Engineer: The target is a DUF1214 domain-containing protein from an unclassified Pseudomonas, possibly just one domain of it.

Target sequence: MAWRYIYANDPVEAVYPMALHDAQGQLLDGSNTYRLHFAAGQLPPVDAFWSLTLYDGKTQLLVANPLSRYALGDRSPDLHYDTDGGLTLTLAKTAPTQTPQSNWLPTPEGPFNLLLRLYLPQQWALDGSYQLPTIEAVNGEG

Starting minibinder, 64 residues: SAADRQISYLEMYRKGRISREQAKQRIKAVVRKHGPHIAAVLAELLPDEQRDFLSIMAEVLAEQ

Predicted structure:
């Protein structure tokens, strides 16, 4: 399982799935480019908003980058959604050339972690029905 | 985290689930125990949400 929930407060207020591994069980590392994919109908189920933040795995700090982009979420401007309503984000250390840069979340050179924040999560995020996004390493630039 | 709890309480107020006074008291409790973490909270908020939060936070800090 790529994701692990962190429960620091009442879950009806927020939940924080965290990912350290890709779908193949390998640690997330900026040596790879990744495609993070929310299936159609499986965007994070929230009454408020959600955000995905990326942290350097060595320092646990935000990763400096040319865009000053540290998170992407349902309130990010200009996200490109899939035609079926899903969403695909690119996690890469350098700007992608084949996918929208609005969907790019920069990684460090080395290991990194992801934290998905769901503010005011709906019931099915809490009961195990929600399908967390998949994280797949990709060949070449995403 | 302490910032995330404050965000959730603000959003509960903005959605009409709790009153402004209830949100203020919950945020005050977090601030007393963990500190205000204002920059971290603002980083997640839209401008109109930031205004609401700062209005509440000003009262929280004045009532310390």
């Amino acid at each position: 399982m790529a994701w692990r929930y962190i429960y620091a407060n009442d879950p009806v207020e927020a939940v924080y799935p965290m990912a350290l591994h890709d779908a193949q069980g390998q640690l997330l590392d900026g040596s790879n480019t990744y495609r993070l994919h929310f299936a159609a109908g499986q965007l994070p189920p929230v009454d408020a908003f959600w955000s995905l933040t990326l942290y350097d795995g060595k320092t646990q700090l935000l990763v400096a980058n040319p865009l000053s982009r540290y998170a992407l979420g349902d309130r990010s401007p200009d996200l490109h959604y899939d035609t079926d309503g899903g969403l695909t984000l690119t996690l890469a250390k350098t700007a992608p050339t084949q996918t929208p840069q609005s969907n790019w979340l920069p990684t460090p050179e080395g290991p990194f972690n992801l934290l998905l924040r769901l503010y005011l999560p709906q019931q099915w995020a809490l009961d195990g029905s929600y399908q967390l996004p998949t994280i797949e390493a990709v060949n070449g630039e995403g | 985290s302490a910032a995330d709890r404050q965000i959730s309480y603000l959003e509960m107020y903005r959605k009409g689930r709790i009153s402004r006074e209830q949100a203020k008291q919950r945020i005050k409790a977090v601030v007393r125990k963990h500190g205000p973490h204002i920059a971290a909270v603002l980083a997640e908020l839209l401008p109109d949400e930031q205004r609401d939060f700062l209005s509440i936070m000003a009262e929280v800090l004045a009532e310390q």

How does the binder sit?

Analyst: Its first helix lies across the target's Glu13, Tyr16, Phe49, Tyr119 and Leu120, and the following loop reaches the target's Asp47. Farther along, binder residues 44, 46 and 49 meet the target's loop residue Arg75. All structures and binding outcomes here are computed, not measured.

Engineer: Following leucine in place of Arg5 and isoleucine in place of Leu46, how does the binder compare with the start, our running best?

Analyst: It is predicted to bind far worse, so both are dropped. Arg5, in the first helix, rests against the target's Asn9, and Leu46, in a loop, against the target's Arg75. The variant has no reliable placement, and neither substitution can be blamed alone.

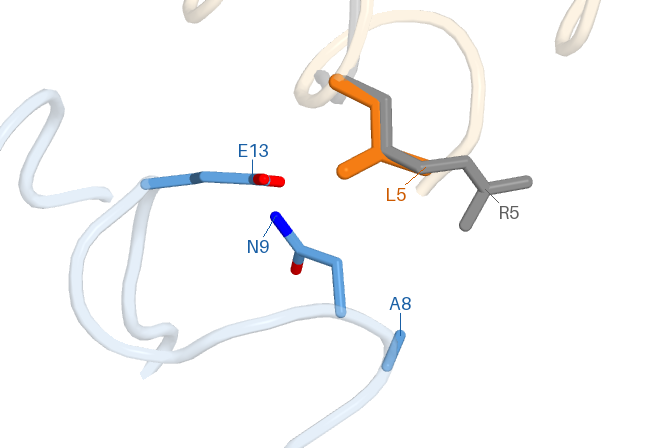
Leucine in place of Arg5, overlaid on the earlier pose near the target's Asn9 and Glu13, with the old side chain gray, the new orange and target residues blue. These views use one predicted model apiece and draw its polar contacts as dashes; some don't hold up in repeat predictions, and the text doesn't count them.

Engineer: Suppose arginine were in place of Glu49. Would this be a poorer binder?

Analyst: Yes, a far poorer one in the prediction. Glu49, in the fourth helix, forms a salt bridge with the target's Arg75. Reversing the charge probably turns attraction into repulsion, and no convincing pose remains.

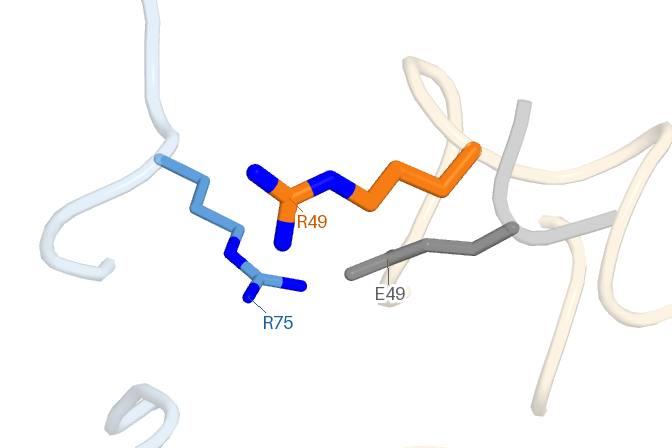
Arginine in place of Glu49, with the target's Arg75.

Engineer: Would threonine in place of Asp4 be an upgrade?

Analyst: No, a large predicted downgrade, with the pose left uncertain. From the first helix, Asp4 pairs with the target's Arg117, hydrogen-bonds to its Tyr119 and lies against its Tyr16. Neutral threonine cannot form that salt bridge, which may be the decisive loss.

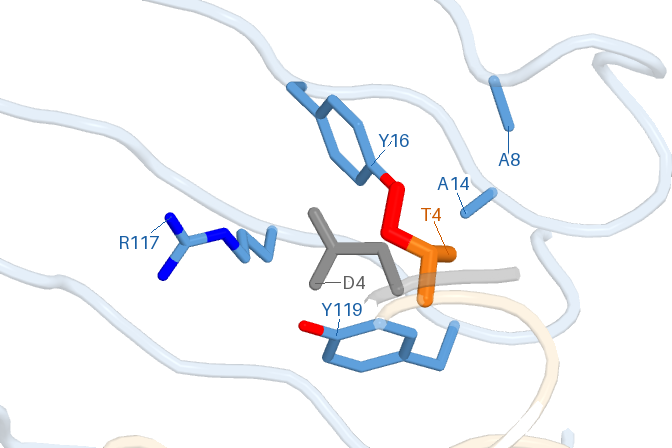
Threonine in place of Asp4, with the target's Tyr16, Arg117 and Tyr119.

Engineer: How does lysine in place of Arg5 fare against the running best?

Analyst: About equally, by prediction, so arginine stays. Lysine, also long and positive, leans on the target's Asn9 just as arginine does.

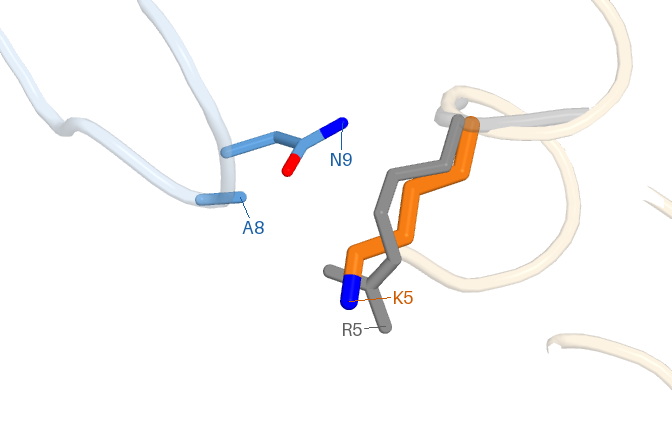
Lysine in place of Arg5, with the target's Ala8 and Asn9.

Engineer: Glutamate in place of both Arg5 and Arg32: keep or toss?

Analyst: Toss; predicted binding worsens sharply. Arg5 touches the target's Asn9, while Arg32, in the second helix, has no lasting target contact. The variant finds no dependable pose, and either charge reversal could be responsible.

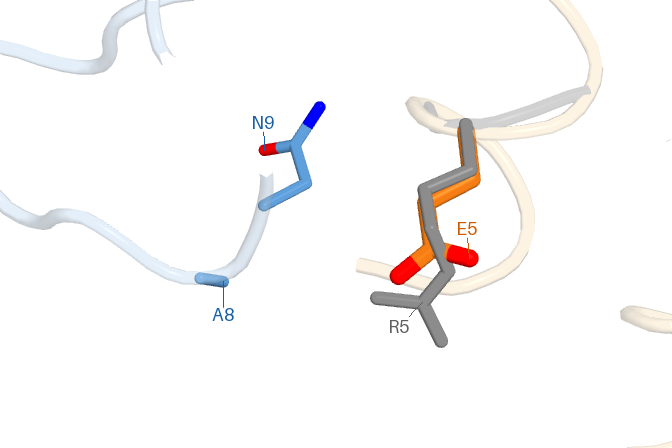
Glutamate in place of Arg5, overlaid on the earlier pose near the target's Ala8 and Asn9.

Engineer: Is leucine in place of Tyr9 expected to enhance or reduce affinity?

Analyst: It is expected to reduce it greatly. Tyr9, in the first helix, lies against the target's Glu13, whereas the leucine variant cannot be placed with confidence. The ring or its hydroxyl may matter, though that contact hardly explains so large a loss.

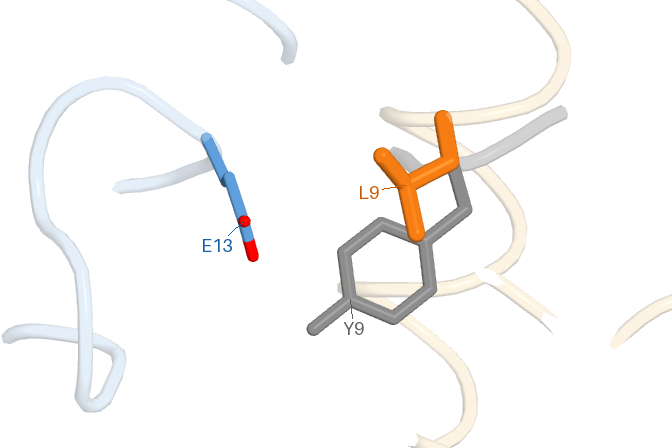
Leucine in place of Tyr9, with the target's Glu13.

Engineer: With methionine in place of Glu49, how does binding compare?

Analyst: It is predicted to be far worse, with no trustworthy pose. Methionine is neutral, so losing the salt bridge to the target's Arg75 seems damaging even without repulsion.

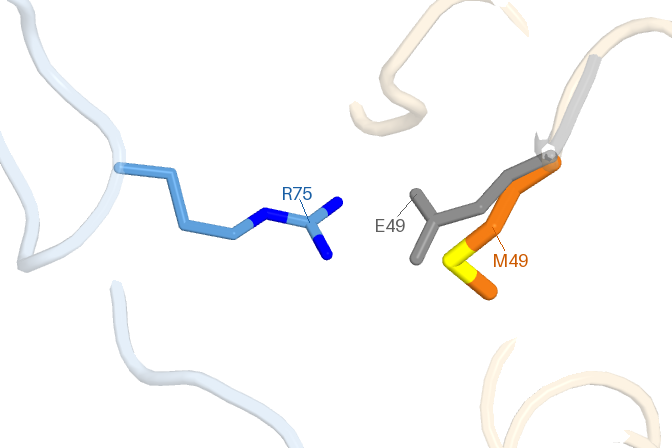
Methionine in place of Glu49, overlaid on the earlier pose near the target's Arg75.

Engineer: Would lysine in place of Arg14 make a poorer binder?

Analyst: No, a better one by prediction, and it becomes the running best. Arg14, in the first helix, has no steady target contact. Lysine sits near the target's Arg75, an unfavorable meeting of like charges, but the binder's Glu11 gains a salt bridge to that arginine. The binder's Arg5 also leaves the target's Asn9. Any benefit is probably indirect.

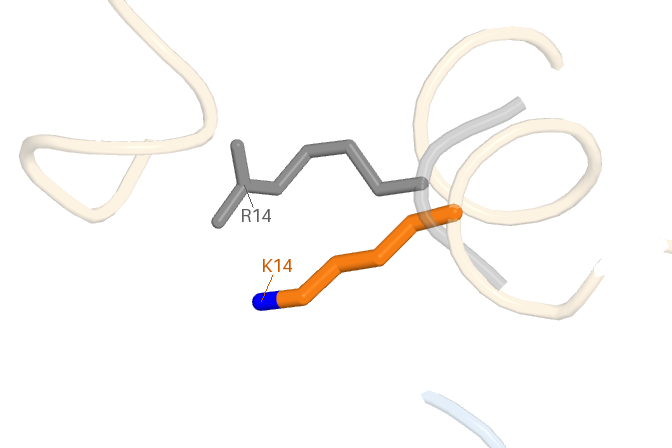
Lysine in place of Arg14, with no target residue close enough to draw.

Engineer: Suppose someone swapped in methionine in place of Glu11. An upgrade?

Analyst: Yes, a predicted upgrade, carried forward with Lys14. Both side chains reach from the first helix to the target's Ala48, Phe49 and Leu120. Methionine gives up the new salt bridge, but plausibly suits this nonpolar patch better than a carboxylate does. The binder's Lys14 no longer sits close to the target's Arg75, and Arg5 returns to the target's Asn9. The binder's Asp4 and Tyr9 also gain hydrogen bonds to the target's Tyr16 and Glu13, respectively.

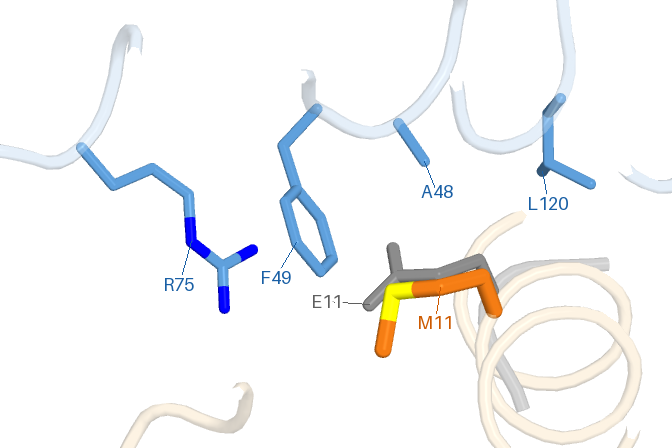
Methionine in place of Glu11, with the target's Ala48, Phe49, Arg75 and Leu120.

Engineer: How does glutamate in place of Arg5 fare on its own in this round?

Analyst: It fares worse in the prediction and is dropped. Where arginine rests on the target's Asn9, glutamate only grazes its Tyr16, and the binder's Met12 loses touch with the target's Glu13. A negative charge may be unwelcome near that acidic residue.

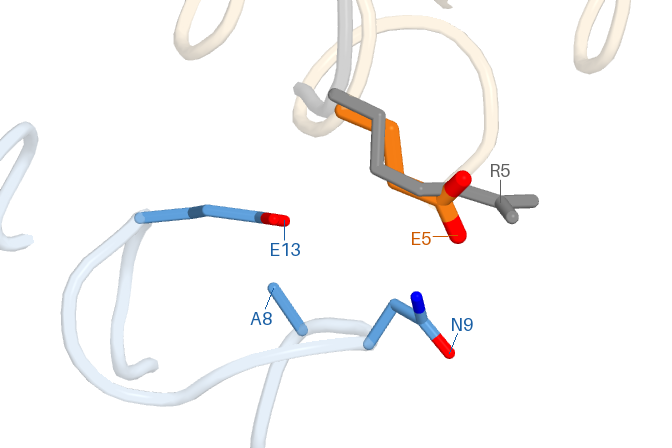
Glutamate in place of Arg5, with the target's Ala8, Asn9 and Glu13.

Engineer: Tyrosine in place of Leu46: keep or toss?

Analyst: Either; predicted binding is about the same, so leucine stays. The ring lies against the target's Arg75 as leucine does, with no evident benefit from the extra bulk.

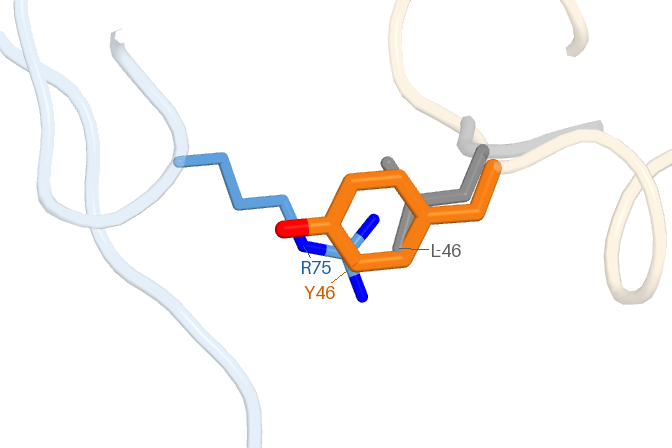
Tyrosine in place of Leu46, with the target's Arg75.

Engineer: Are lysine in place of Arg17 and aspartate in place of Glu49 together expected to raise or lower affinity?

Analyst: They are expected to lower it steeply, leaving no credible pose. Arg17, in the loop after the first helix, pairs with the target's Asp47 and touches its Leu120, while Glu49 pairs with its Arg75. Both charges are preserved, so reach or geometry may matter, but this round cannot say at which position.

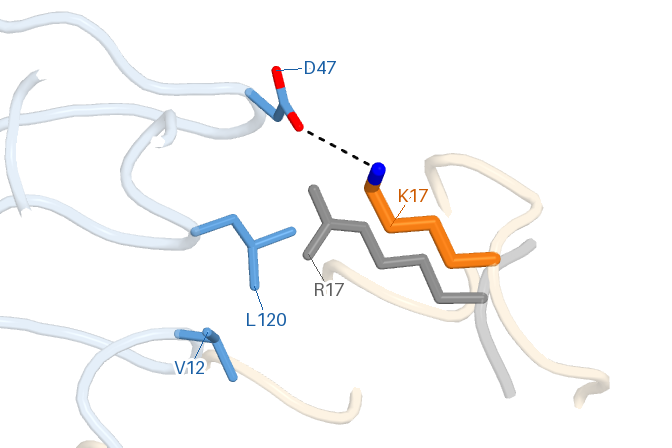
Lysine in place of Arg17, with the target's Val12, Asp47 and Leu120.

Engineer: Following glutamine in place of Arg5, how does the binder compare?

Analyst: It is predicted to bind comparably, and arginine stays. Glutamine hydrogen-bonds to the target's Asn9, which arginine simply rests on, and the binder's Lys15 gains contact with the target's Leu120. Positive charge seems optional at position 5.

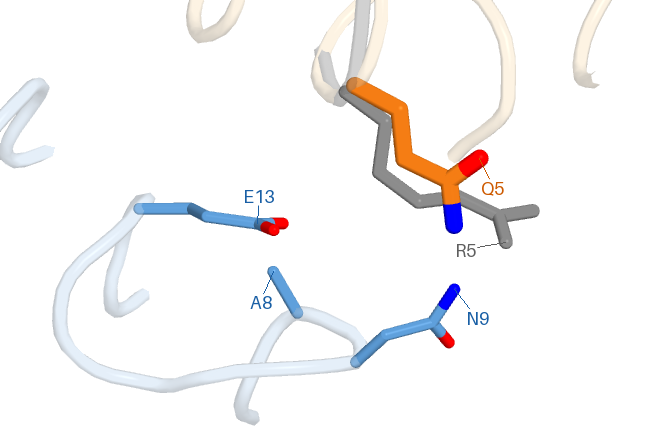
Glutamine in place of Arg5, with the target's Ala8, Asn9 and Glu13.

Engineer: With threonine in place of Ser8 and methionine in place of Glu44, would the binder be poorer?

Analyst: No, it is predicted to be better, and both join the running best. In the first helix, threonine stays against the target's Glu13 but lacks serine's hydrogen bond to that residue's backbone. In the third helix, methionine keeps glutamate's contact with the target's Phe49 and the backbone hydrogen bond to its Arg75, and also reaches its Tyr119.

The binder's Lys15 gains contact with the target's Leu120, while Asp4 loses its hydrogen bond to the target's Tyr16 and Tyr9 leaves the target's Glu13. Better nonpolar packing may outweigh those losses, but neither substitution can take the credit alone.

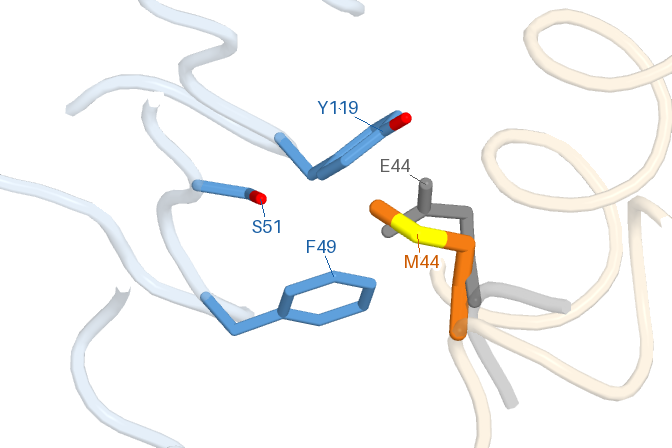
Methionine in place of Glu44, with the target's Phe49, Ser51 and Tyr119.

Engineer: On this design, would arginine in place of Glu49 be an upgrade?

Analyst: No, a severe predicted downgrade, again without a reliable pose. The gains elsewhere apparently cannot offset trading the salt bridge for a positive charge facing the target's Arg75.

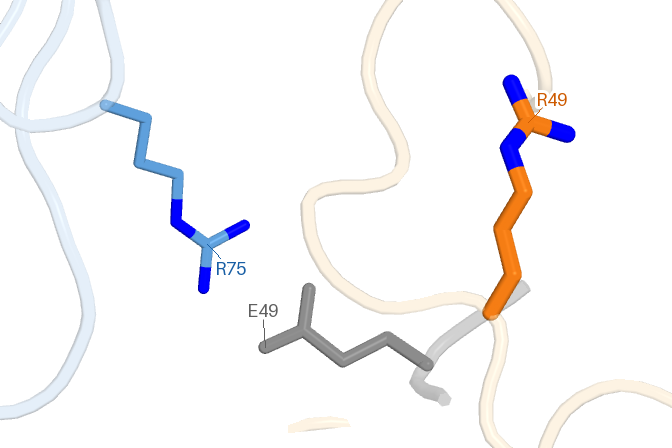
Arginine in place of Glu49, overlaid on the earlier pose near the target's Arg75.

Engineer: And how does tyrosine in place of Leu46 fare now?

Analyst: About equally in the prediction, so leucine remains. Either side chain still lies along the target's Arg75.

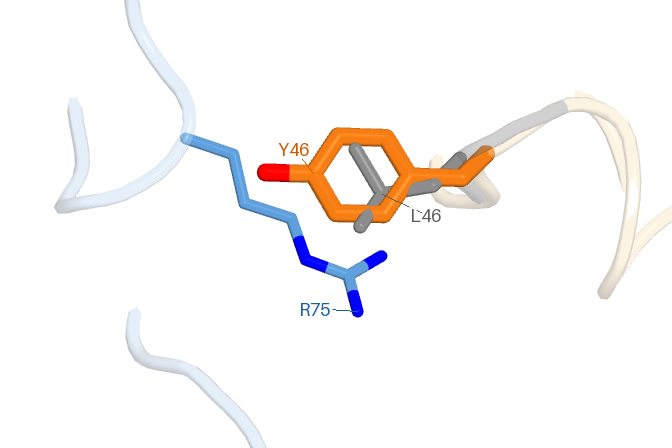
Tyrosine in place of Leu46, beside the target's Arg75.

Engineer: Glutamine in place of His34: keep or toss?

Analyst: Either; computed binding hardly changes, and histidine stays. Neither side chain makes steady contact with the target from this spot in the second helix.

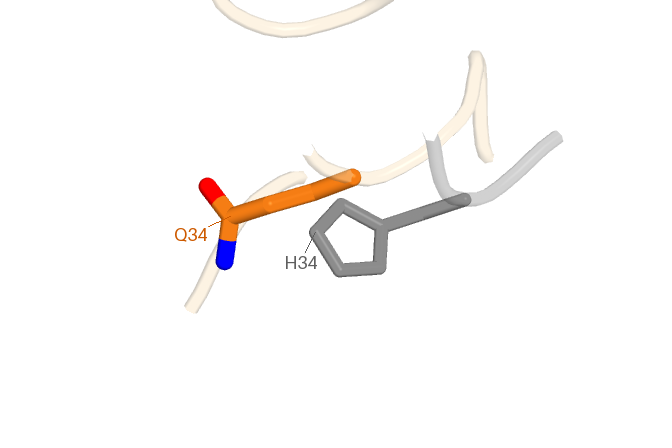
Glutamine in place of His34, with no target residue close enough to draw.

Engineer: Are lysine in place of Arg51 and glutamate in place of Asp52 expected to enhance or reduce affinity?

Analyst: They are expected to do neither, and are not carried forward. Both fourth-helix positions keep their charges and have no lasting target contact before or after.

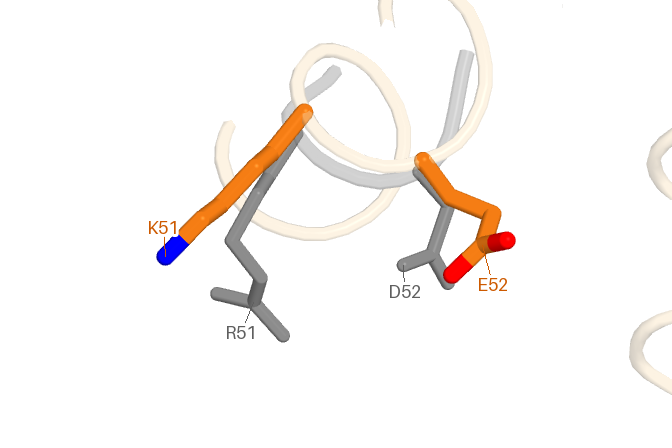
Lysine in place of Arg51 and glutamate in place of Asp52, with no target residue close enough to draw.

Engineer: Which design is best overall?

Analyst: The one with Thr8, Met11, Lys14 and Met44. It is predicted to bind far better than the start, with a confidently modelled interface.

Final sequence: SAADRQITYLMMYKKGRISREQAKQRIKAVVRKHGPHIAAVLAMLLPDEQRDFLSIMAEVLAEQ

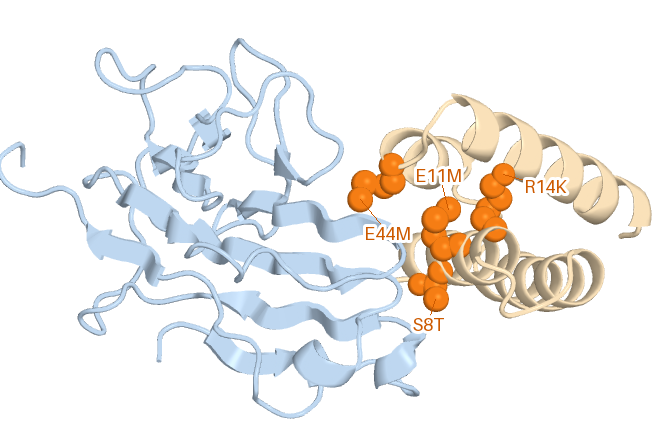
The whole final complex, with the target pale blue, the binder pale orange and side chains that differ from the start as orange spheres.

Engineer: So what does this target want from a binder?

Analyst: The predictions favor a nonpolar center bordered by salt bridges. The binder's Ile7, Met11 and Met44 gather around the target's Phe49 and reach its Ala48, Tyr119 and Leu120. Methionine beats glutamate at position 11, while Met44 is supported only together with Thr8. Lysine is preferred to arginine at 14, probably indirectly.

Around that center, the predictions favor keeping the binder's Asp4 against the target's Arg117 and Glu49 against its Arg75. The binder's Arg17 and Lys15 meet the target's Asp47, though neither is tested alone. Position 5 accepts arginine, lysine or glutamine, and 46 accepts leucine or tyrosine. The choices to avoid are threonine at 4, glutamate at 5, leucine at 9, arginine or methionine at 49, and shortening residues 17 and 49 together.